Designing an antibody against a trafficking protein particle complex subunit

The target is a trafficking protein particle complex subunit from a flowering plant, possibly a single domain of it. The site combines a helix bearing acidic side chains, a largely hydrophobic strand and a loop with neighbouring lysines.

Target sequence: MIVCIAVVGHQNNPLYLQSFTEADDALKLHHIVHCSLDVIDERVNNPKKTGSTLNETYLGLLYPTENYKVYGYLTNTKVKFILVTTHLDVRDADVRNFFRRFHSAYVDAVSNPFHVPGKKITSQTFAERVSTIVKSFGLSSAV

The binder is an antibody Fv that starts as: VH: QVQLVQSGAEVKKPGASVKVSCKAFGYKFKLWFMHWVRQAPGQGLEWVGWIFPMFGTTNYAQKFQGRVTMTRDTSISTAYMELSRLRSDDTAVYYCARGDTYYNDLGIWGQGTMVTVSS VL: DIQMTQSPSSVSASVGDRVTIACRASESIDDYLNWYQQRPGKAPQLLIYATSNLESGVPSRFSGSGSGTDFTLTINSLQPEDFATYYCQQGYSLPLTFGGGTKLEIK

Computed backbone of the complex, before any changes:
Amino acid sequence: MIVCIAVVGHQNNPLYLQSFTEADDALKLHHIVHCSLDVIDERVNNPKKTGSTLNETYLGLLYPTENYKVYGYLTNTKVKFILVTTHLDVRDADVRNFFRRFHSAYVDAVSNPFHVPGKKITSQTFAERVSTIVKSFGLSSAV
Amino acid sequence: QVQLVQSGAEVKKPGASVKVSCKAFGYKFKLWFMHWVRQAPGQGLEWVGWIFPMFGTTNYAQKFQGRVTMTRDTSISTAYMELSRLRSDDTAVYYCARGDTYYNDLGIWGQGTMVTVSS
Amino acid sequence: DIQMTQSPSSVSASVGDRVTIACRASESIDDYLNWYQQRPGKAPQLLIYATSNLESGVPSRFSGSGSGTDFTLTINSLQPEDFATYYCQQGYSLPLTFGGGTKLEIK
């Protein structure tokens, strides 16, 4: 189950946060997103995998917490996507597919001529696409 | 430079516990998984578990659940693995290893700690 | 748990030979297959990650291929320093699991 999705700019400024859990978890999710930035920066700064050969923007599992798994994705423009899931059987293929679809939605949202680069994403169309992507998470496979 | 230095060899009797340490150098200890892998004499490699030092969150192979405890002290960049209720088939070299990426590849290894369990 | 099966368990070969080691997973692991070299008395060292990517400092005579359940490590033009035991390891799901190893003996 997806708990939260966040978009953070290349200067570590929050651009988007959507929670799919109870409101009183919101501060905890902001803390998780913040801690994730340190992990991402460290893995990017040790570039043998990301800088030399993989051409991959998917960072994989960043870390588990007591209740959640946290996954990362880095765009070519150094914008960060952070996905928080429950511990239940979350498959890597589903996470990769989520990020691929989410990245497409993100690109469309920031390519809008009324969007201010580097600022928060306020598009209703983006929010609706994100909701659709979240609802379809894991449904293509019965396992 | 990145390296992992482990504590020295240990000899234990069955039923005892052992605690192996692994000190990390040259990287931000809190931000990388630390794995423990063992190798019985003349045998292959067996994953024991991992710890994420920032939060102290762990995952253990089911075989060791209930007998292994992985901890860390972030102030001295040191990870620990404690194995309790030792038996003779726990005799092995115990390695710590840092995971490098989302492929769960183990790019940096400690020198190993021999733990011998004999009556 | 995902079982990793290596073959052969040992191989004897001459300097200059081409050696192929197979690794099979009990279920699909996509490309999450890593290879290690362990010289006698030493810790394992990562050779190849994600099926085919050489770790920094690994000679180009080493290569990896495969996908899904069937994977291969190839050593072209075998050198004396390649005397070691080789392990495959799946990184797809926990617990991480290793193959039983292939001991390479140089004639």
């Amino acid at each position: 189950m997806i708990v939260c999705i966040a978009v953070v700019g290349h200067q570590n400024n929050p651009l988007y946060l959507q929670s799919f859990t109870e409101a009183d978890d919101a501060l905890k999710l902001h803390h998780i997103v913040h801690c994730s930035l340190d992990v991402i920066d460290e893995r990017v700064n040790n570039p043998k995998k990301t800088g030399s050969t993989l051409n991959e923007t998917y960072l994989g599992l960043l870390y588990p917490t007591e209740n959640y798994k946290v996954y990362g994705y880095l765009t070519n423009t150094k914008v960060k996507f952070i996905l928080v899931t429950t511990h239940l059987d979350v498959r890597d293929a589903d996470v990769r597919n989520f990020f691929r679809r989410f990245h497409s939605a993100y690109v469309d949202a920031v390519s809008n001529p009324f969007h201010v680069p580097g600022k928060k994403i306020t598009s209703q169309t983006f929010a609706e696409r994100v909701s659709t992507i979240v609802k379809s998470f894991g449904l293509s496979s019965a396992v | 430079q990145v390296q992992l230095v482990q504590s020295g060899a240990e000899v234990k009797k069955p039923g005892a516990s052992v605690k192996v340490s692994c000190k990390a150098f040259g990287y931000k200890f809190k931000l990388w998984f630390m794995h423990w892998v063992r190798q019985a004499p003349g045998q292959g490699l067996e994953w024991v578990g991992w710890i994420f030092p920032m939060f102290g969150t762990t995952n253990y192979a089911q075989k060791f659940q209930g007998r292994v405890t992985m901890t860390r002290d972030t102030s001295i960049s040191t990870a620990y693995m404690e194995l309790s209720r030792l038996r003779s088939d726990d005799t092995a070299v115990y390695y710590c290893a840092r995971g490098d990426t989302y492929y769960n590849d183990l790019g940096i290894w400690g020198q190993g700690t021999m733990v011998t369990v004999s009556s | 748990d995902i079982q990793m099966t290596q073959s052969p368990s040992s191989v004897s070969a001459s300097v200059g030979d081409r050696v192929t080691i197979a690794c099979r997973a009990s279920e699909s692991i996509d490309d999450y297959l890593n290879w290690y070299q362990q010289r006698p008395g030493k810790a394992p060292q990562l050779l190849i990650y994600a099926t085919s990517n050489l770790e920094s400092g690994v000679p180009s005579r080493f290569s990896g291929s495969g996908s899904g359940t069937d994977f291969t490590l190839t050593i072209n033009s075998l050198q004396p320093e390649d005397f070691a035991t080789y392990y495959c390891q799946q990184g797809y799901s926990l617990p991480l699991t290793f193959g039983g190893g292939t001991k390479l003996e140089i004639k």

All structures and outcomes here are computed predictions, and none has been measured. Numbering is sequential along each chain. Binder residues are marked VH or VL, and unmarked residues belong to the target. Each trial is built on and compared with the best design so far, called the reference.

If the binder carried VH Phe55 to Leu, would it bind more strongly? No, binding is predicted to weaken, so the mutation is dropped. The CDR-H2 phenylalanine rests against target Cys35 and Tyr63, whereas the leucine variant has no reliable placement on the target. A flat aromatic ring may fit this patch better than a smaller, branched side chain.

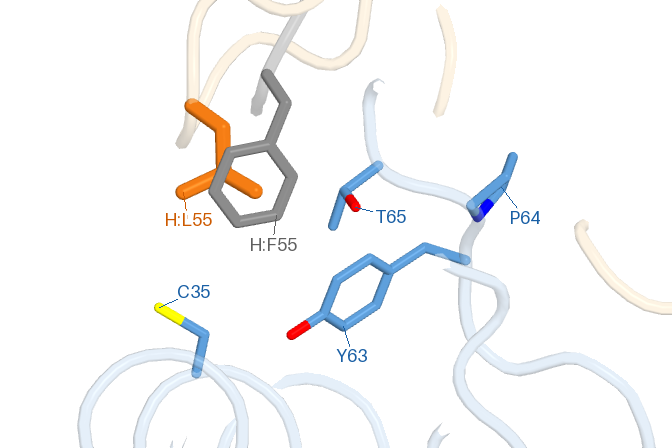
VH Phe55 to Leu, with the old side chain gray, the new one orange, and target Cys35, Tyr63, Pro64 and Thr65 blue. Only one of the repeated predictions is pictured each time, with dashes for its possible hydrogen bonds; the discussion ignores those that don't recur across predictions.

What is VH Met54 to Tyr likely to do to binding? Likely nothing, according to the prediction. Methionine in CDR-H2 touches target Cys35. Tyrosine keeps that contact and reaches His31 with a hydrogen bond, but VL Tyr32 loses its hydrogen bond to Asp92. Gain and loss may cancel, and methionine stays.

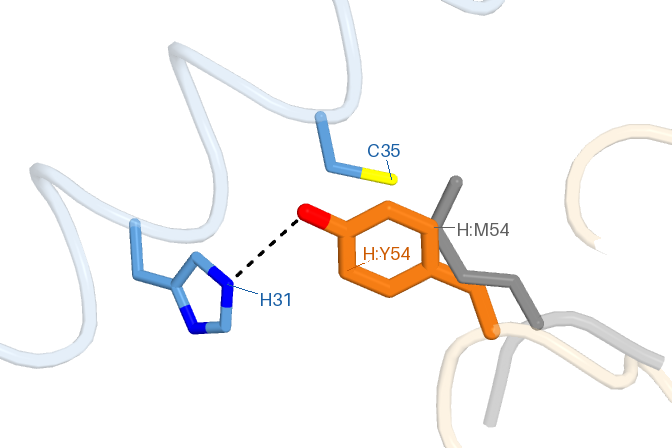
VH Met54 to Tyr beside target His31 and Cys35.

Does VH Leu31 to Phe, together with VH Asp105 to Leu, compromise binding? Yes, predicted binding suffers, and neither is kept. In the reference, the CDR-H1 leucine lies against Asp38, Val39 and Glu42 on the target helix, and the CDR-H3 aspartate forms a salt bridge with Lys49. Losing that charge pair is a plausible cost, but the variant's pose is uncertain and the two effects cannot be separated.

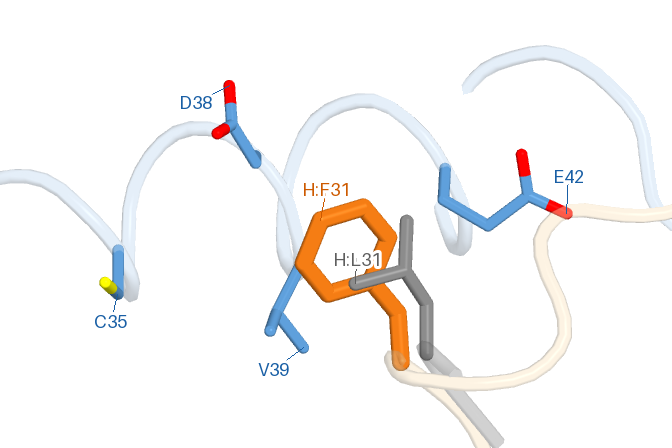
VH Leu31 to Phe beside target Cys35, Asp38, Val39 and Glu42.

What's the verdict on VH Lys28 to Gly with VH Thr101 to Trp? Unfavorable: predicted binding is far weaker, and both are discarded. The CDR-H1 lysine leans on target Glu42, while the CDR-H3 threonine has no steady partner. No dependable complex emerges for the variant. Glycine removes a side chain and may loosen its loop, while tryptophan may crowd the interface, so either could be responsible.

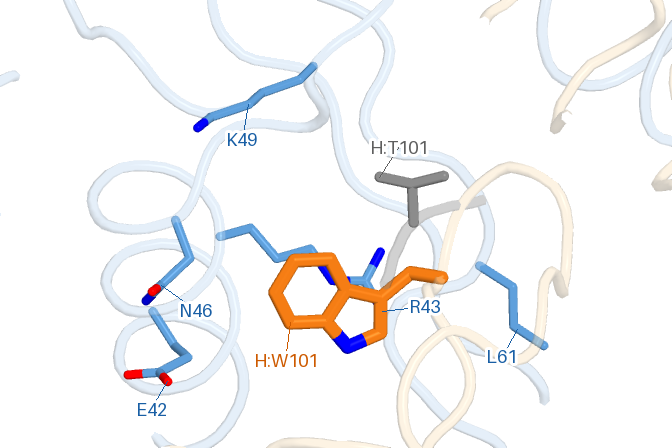
VH Thr101 to Trp near target Glu42, Arg43, Asn46, Lys49 and Leu61.

What's your call on VH Leu31 to Ile: keep, cut or indifferent? Cut; modelled binding worsens sharply. Leucine's fit against target Asp38, Val39 and Glu42 gives way to an uncertain pose. Isoleucine is the same size but branches closer to the backbone, at the beta carbon, which suggests that shape matters here.

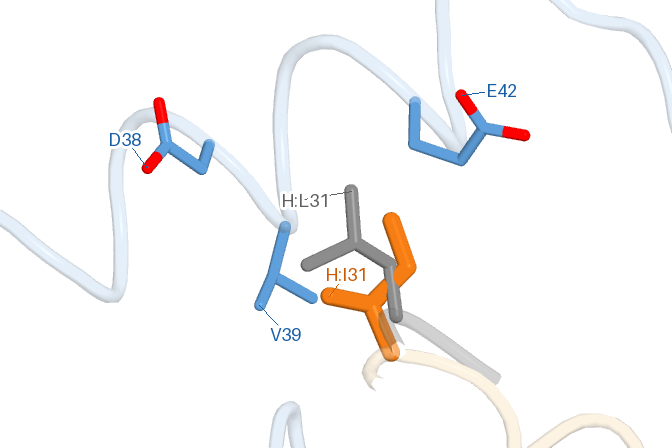
VH Leu31 to Ile beside target Asp38, Val39 and Glu42.

Would VL Tyr32 to Glu plus VL Glu55 to Asp strengthen binding? No, it is predicted to weaken greatly, and the reference stands. The CDR-L1 tyrosine hydrogen-bonds to target Asp92 and Arg96, and the CDR-L2 glutamate pairs with Lys48. The variant cannot be placed with confidence. A new acid near Asp92 might be repelled, or the shorter aspartate might fall short of Lys48.

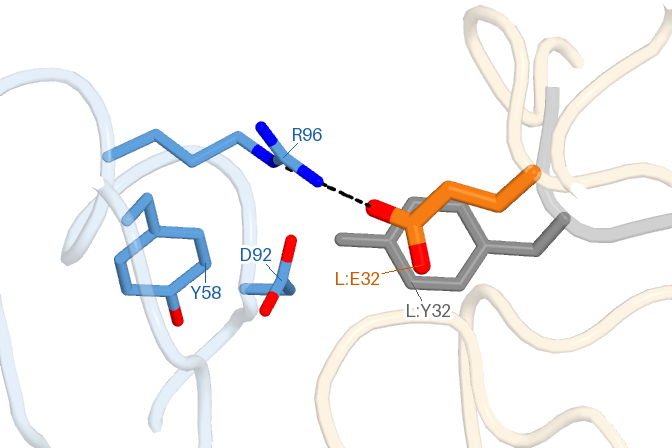
VL Tyr32 to Glu near target Tyr58, Asp92 and Arg96.

What are VL Tyr32 to Val and VL Glu55 to Ser likely to do together? Likely enhance binding, the prediction says, and both enter the reference. The old contacts with target Asp92, Arg96 and Lys48 disappear, and neither new side chain finds a steady partner. VH Asp105 also loses its salt bridge to Lys49. In exchange, the backbone of VH Leu31 hydrogen-bonds to Arg43, and VH Thr101 to the backbone of Leu59. The local contacts do not explain the gain, though the antibody may be settling differently on the site.

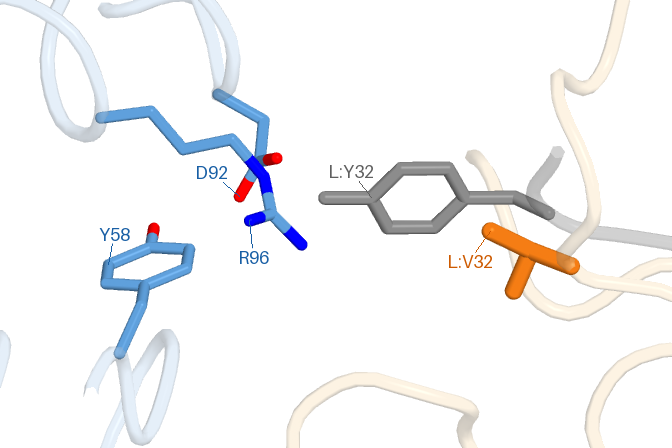
VL Tyr32 to Val near target Tyr58, Asp92 and Arg96.

Does VH Asp100 to Glu compromise binding? It doesn't; predicted binding strengthens, and the mutation is carried forward. In the reference, this CDR-H3 aspartate forms a salt bridge with target Lys48. Glutamate instead hydrogen-bonds to Asn46 and lies against Lys49, so its extra methylene seems to give a more useful reach into the loop. Elsewhere, VL Tyr49 gains a hydrogen bond to the Thr50 backbone, and VH Thr101 loses its bond to Leu59.

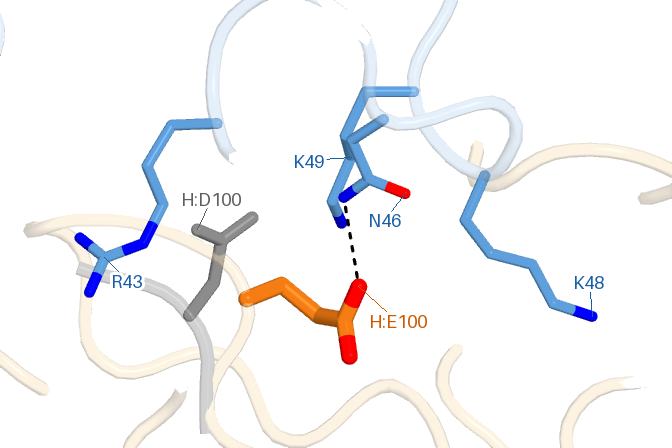
VH Asp100 to Glu among target Arg43, Asn46, Lys48 and Lys49.

What's the verdict on VL Ser55 to Glu? Favorable: predicted binding is stronger, and this becomes the reference. Serine has no lasting contact, while the restored glutamate forms salt bridges with target Lys48 and Lys49, a natural match for this positive loop. VL Tyr49 switches its hydrogen bond to Ser52, and VH Leu31 trades its bond to Arg43 for contact with Val39. The earlier paired gain may therefore owe more to VL Val32 than to serine, although the background has since changed.

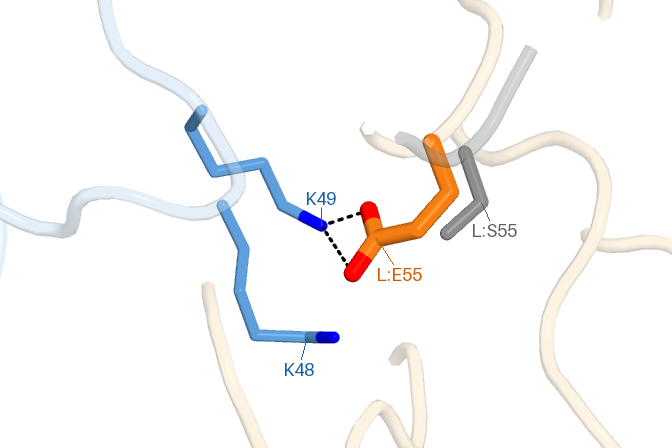
VL Ser55 to Glu beside target Lys48 and Lys49.

How would you call VH Trp50 to Ile with VH Gly107 to Tyr: keep, cut or indifferent? Cut; computed binding is far worse. The CDR-H2 tryptophan covers target Leu61, and the CDR-H3 glycine only grazes Lys48. The variant yields no trustworthy pose. Isoleucine may leave the strand poorly covered, or tyrosine may not fit where glycine does.

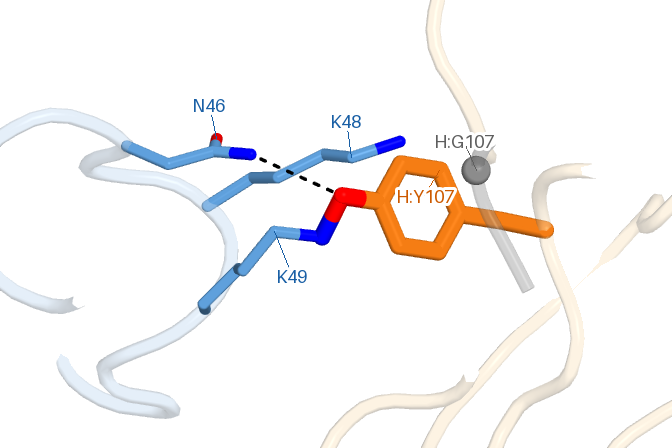
VH Gly107 to Tyr near target Asn46, Lys48 and Lys49.

If the binder carried VH Glu100 to Asp, would binding get stronger? No, it is expected to weaken greatly, so glutamate stays. Aspartate still touches target Lys49 but lacks the hydrogen bond to Asn46. The salt bridge from VH Lys28 to Glu42 also goes, as do the contacts of VH Ile108 with Lys48 and VL Tyr49 with Ser52. New hydrogen bonds to the target backbone at Leu61 and Lys48 apparently do not compensate. Since the charge is unchanged, length is the likely cause.

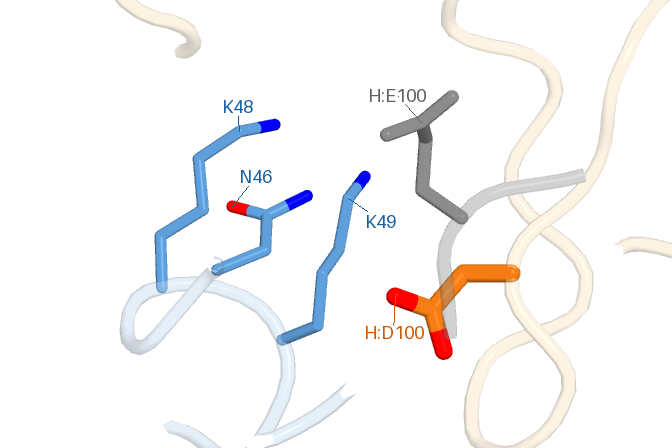
VH Glu100 to Asp beside target Asn46, Lys48 and Lys49.

What is VH Arg98 to Thr likely to do? Likely diminish predicted binding, and by a lot, so it is rejected. This arginine at the base of CDR-H3 only brushes target Asn46 and Lys48, and threonine still brushes Lys48. Yet VH Glu100 loses its bond to Asn46, VH Lys28 its salt bridge to Glu42, and VH Leu31 its contact with Val39. Arginine probably helps position the residues that do the binding.

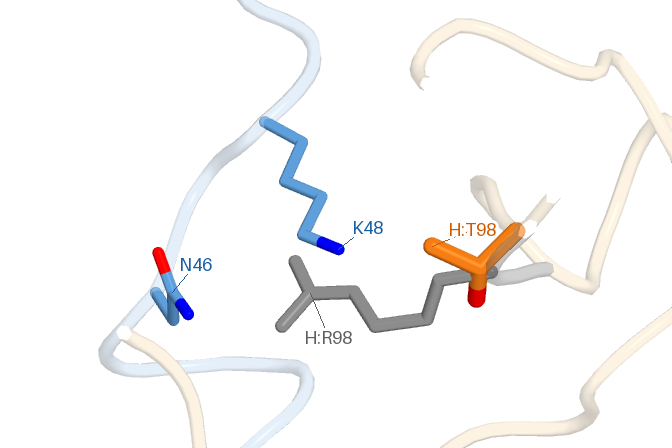
VH Arg98 to Thr near target Asn46 and Lys48.

Do VH Leu31 to Val and VH Tyr102 to Phe compromise binding? Yes, severely in the prediction, and both are dropped. The leucine sits on the target helix, while the CDR-H3 tyrosine lies along Tyr58, Leu59 and Gly60 and hydrogen-bonds to Arg96. The variant's contacts are too uncertain to read. Valine branches as isoleucine does, and phenylalanine lacks tyrosine's hydroxyl, so both are suspects.

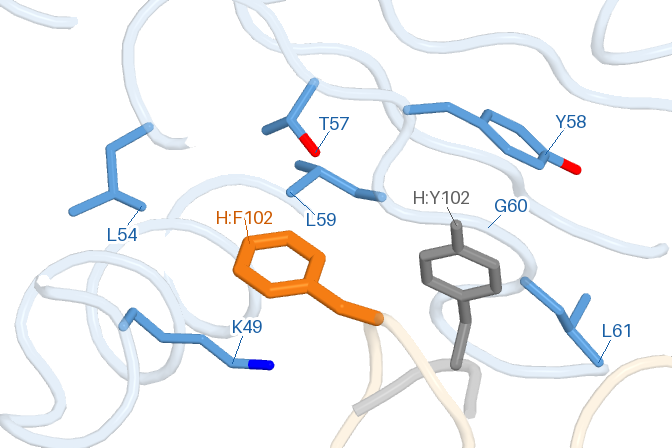
VH Tyr102 to Phe near target Leu54, Tyr58, Leu59 and Gly60.

What's the verdict on VL Glu55 to Thr? Unfavorable: modelled binding is weaker, and glutamate remains. Short, neutral threonine hardly reaches target Lys48 and cannot replace the salt bridges to Lys48 and Lys49. The backbone hydrogen bond between VL Ser56 and Lys48 is lost too, along with the VH Lys28 salt bridge. This again points to the value of a long acid here.

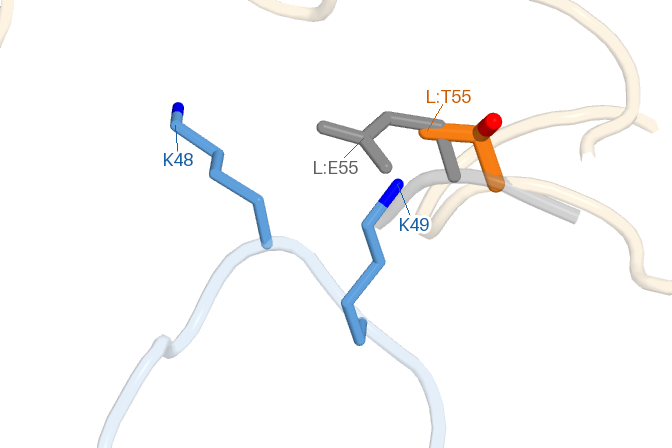
VL Glu55 to Thr beside target Lys48 and Lys49.

What's your call on VH Leu31 to Tyr: keep, cut or indifferent? Indifferent; predicted binding is about level, and leucine stays. Tyrosine preserves the packing against target Asp38, Val39 and Glu42 and adds a hydrogen bond to Asp38, which may merely replace one to water. That a large ring is tolerated suggests branching near the backbone is more troublesome here than bulk.

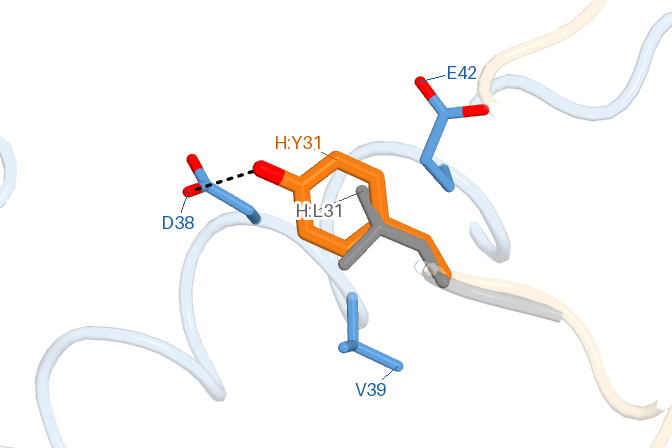
VH Leu31 to Tyr beside target Asp38, Val39 and Glu42.

Would VH Glu100 to Asp with VL Tyr49 to Met make binding stronger? No, it is predicted to be far weaker, and neither is adopted. Aspartate gains a salt bridge to target Lys49 but gives up Asn46. The framework tyrosine touches Lys49 and hydrogen-bonds to Ser52, whereas methionine rests on Lys48. Some contacts with the helix also go. Aspartate alone is already costly, so methionine's share is unclear.

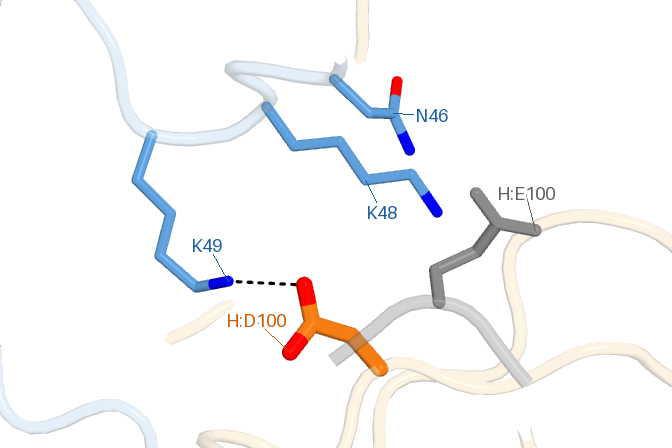
VH Glu100 to Asp near target Asn46, Lys48 and Lys49.

What is VH Glu100 to Asp likely to do alongside VL Glu55 to Leu? Likely diminish binding steeply, by the prediction, so the reference is unchanged. Aspartate exchanges the Asn46 bond for salt bridges to target Arg43 and Lys48, while leucine gives up both lysine salt bridges and only skims Lys48. VH Lys28 and VH Asp105 lose theirs as well. New charge pairs, even with added packing from VH Thr101, seem not to repay the network they replace.

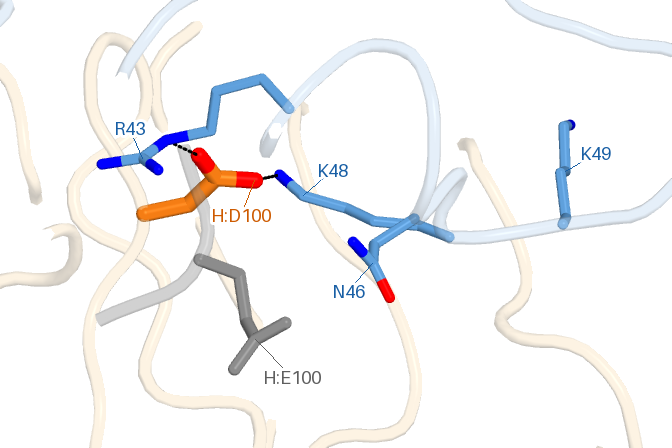
VH Glu100 to Asp among target Arg43, Asn46, Lys48 and Lys49.

The best design overall differs from the start by VH Asp100 to Glu and VL Tyr32 to Val, and is predicted to bind far better. Its sequence is: VH: QVQLVQSGAEVKKPGASVKVSCKAFGYKFKLWFMHWVRQAPGQGLEWVGWIFPMFGTTNYAQKFQGRVTMTRDTSISTAYMELSRLRSDDTAVYYCARGETYYNDLGIWGQGTMVTVSS VL: DIQMTQSPSSVSASVGDRVTIACRASESIDDVLNWYQQRPGKAPQLLIYATSNLESGVPSRFSGSGSGTDFTLTINSLQPEDFATYYCQQGYSLPLTFGGGTKLEIK

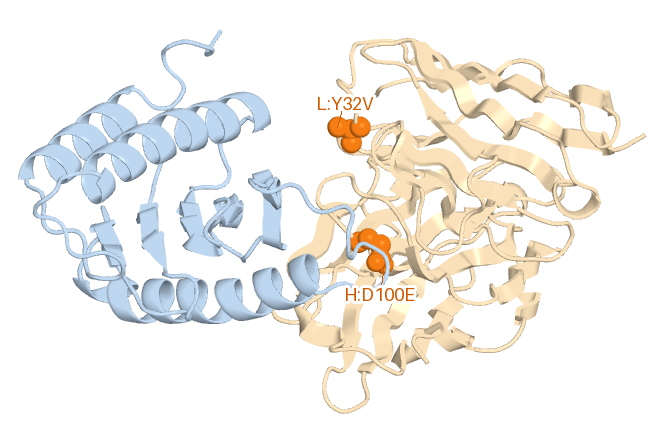
The final complex, with the target pale blue, the binder pale orange, and the changed side chains VH Glu100 and VL Val32 as orange spheres.

At this target's lysine loop, the predictions favor long acidic side chains: VH Glu100 reaching Asn46, and VL Glu55 pairing with Lys48 and Lys49. VH Asp105 and VL Tyr49 add contacts there, and VH Arg98 appears to support the arrangement. On the helix, they favor leucine or tyrosine at VH 31, with VH Lys28 and VH Trp32 engaging Glu42. Along the strand, the modelled interface is aromatic, using VH Phe33, VH Trp50, VH Phe52, VH Phe55 and VH Tyr102, though only VH Phe55 is tested alone. At VL 32, a small valine serves without any steady contact.

The predictions argue against shortening either glutamate, putting a beta-branched residue at VH 31, trading the VH Phe55 ring for leucine, or replacing VH Arg98 just because it makes so little contact with the target.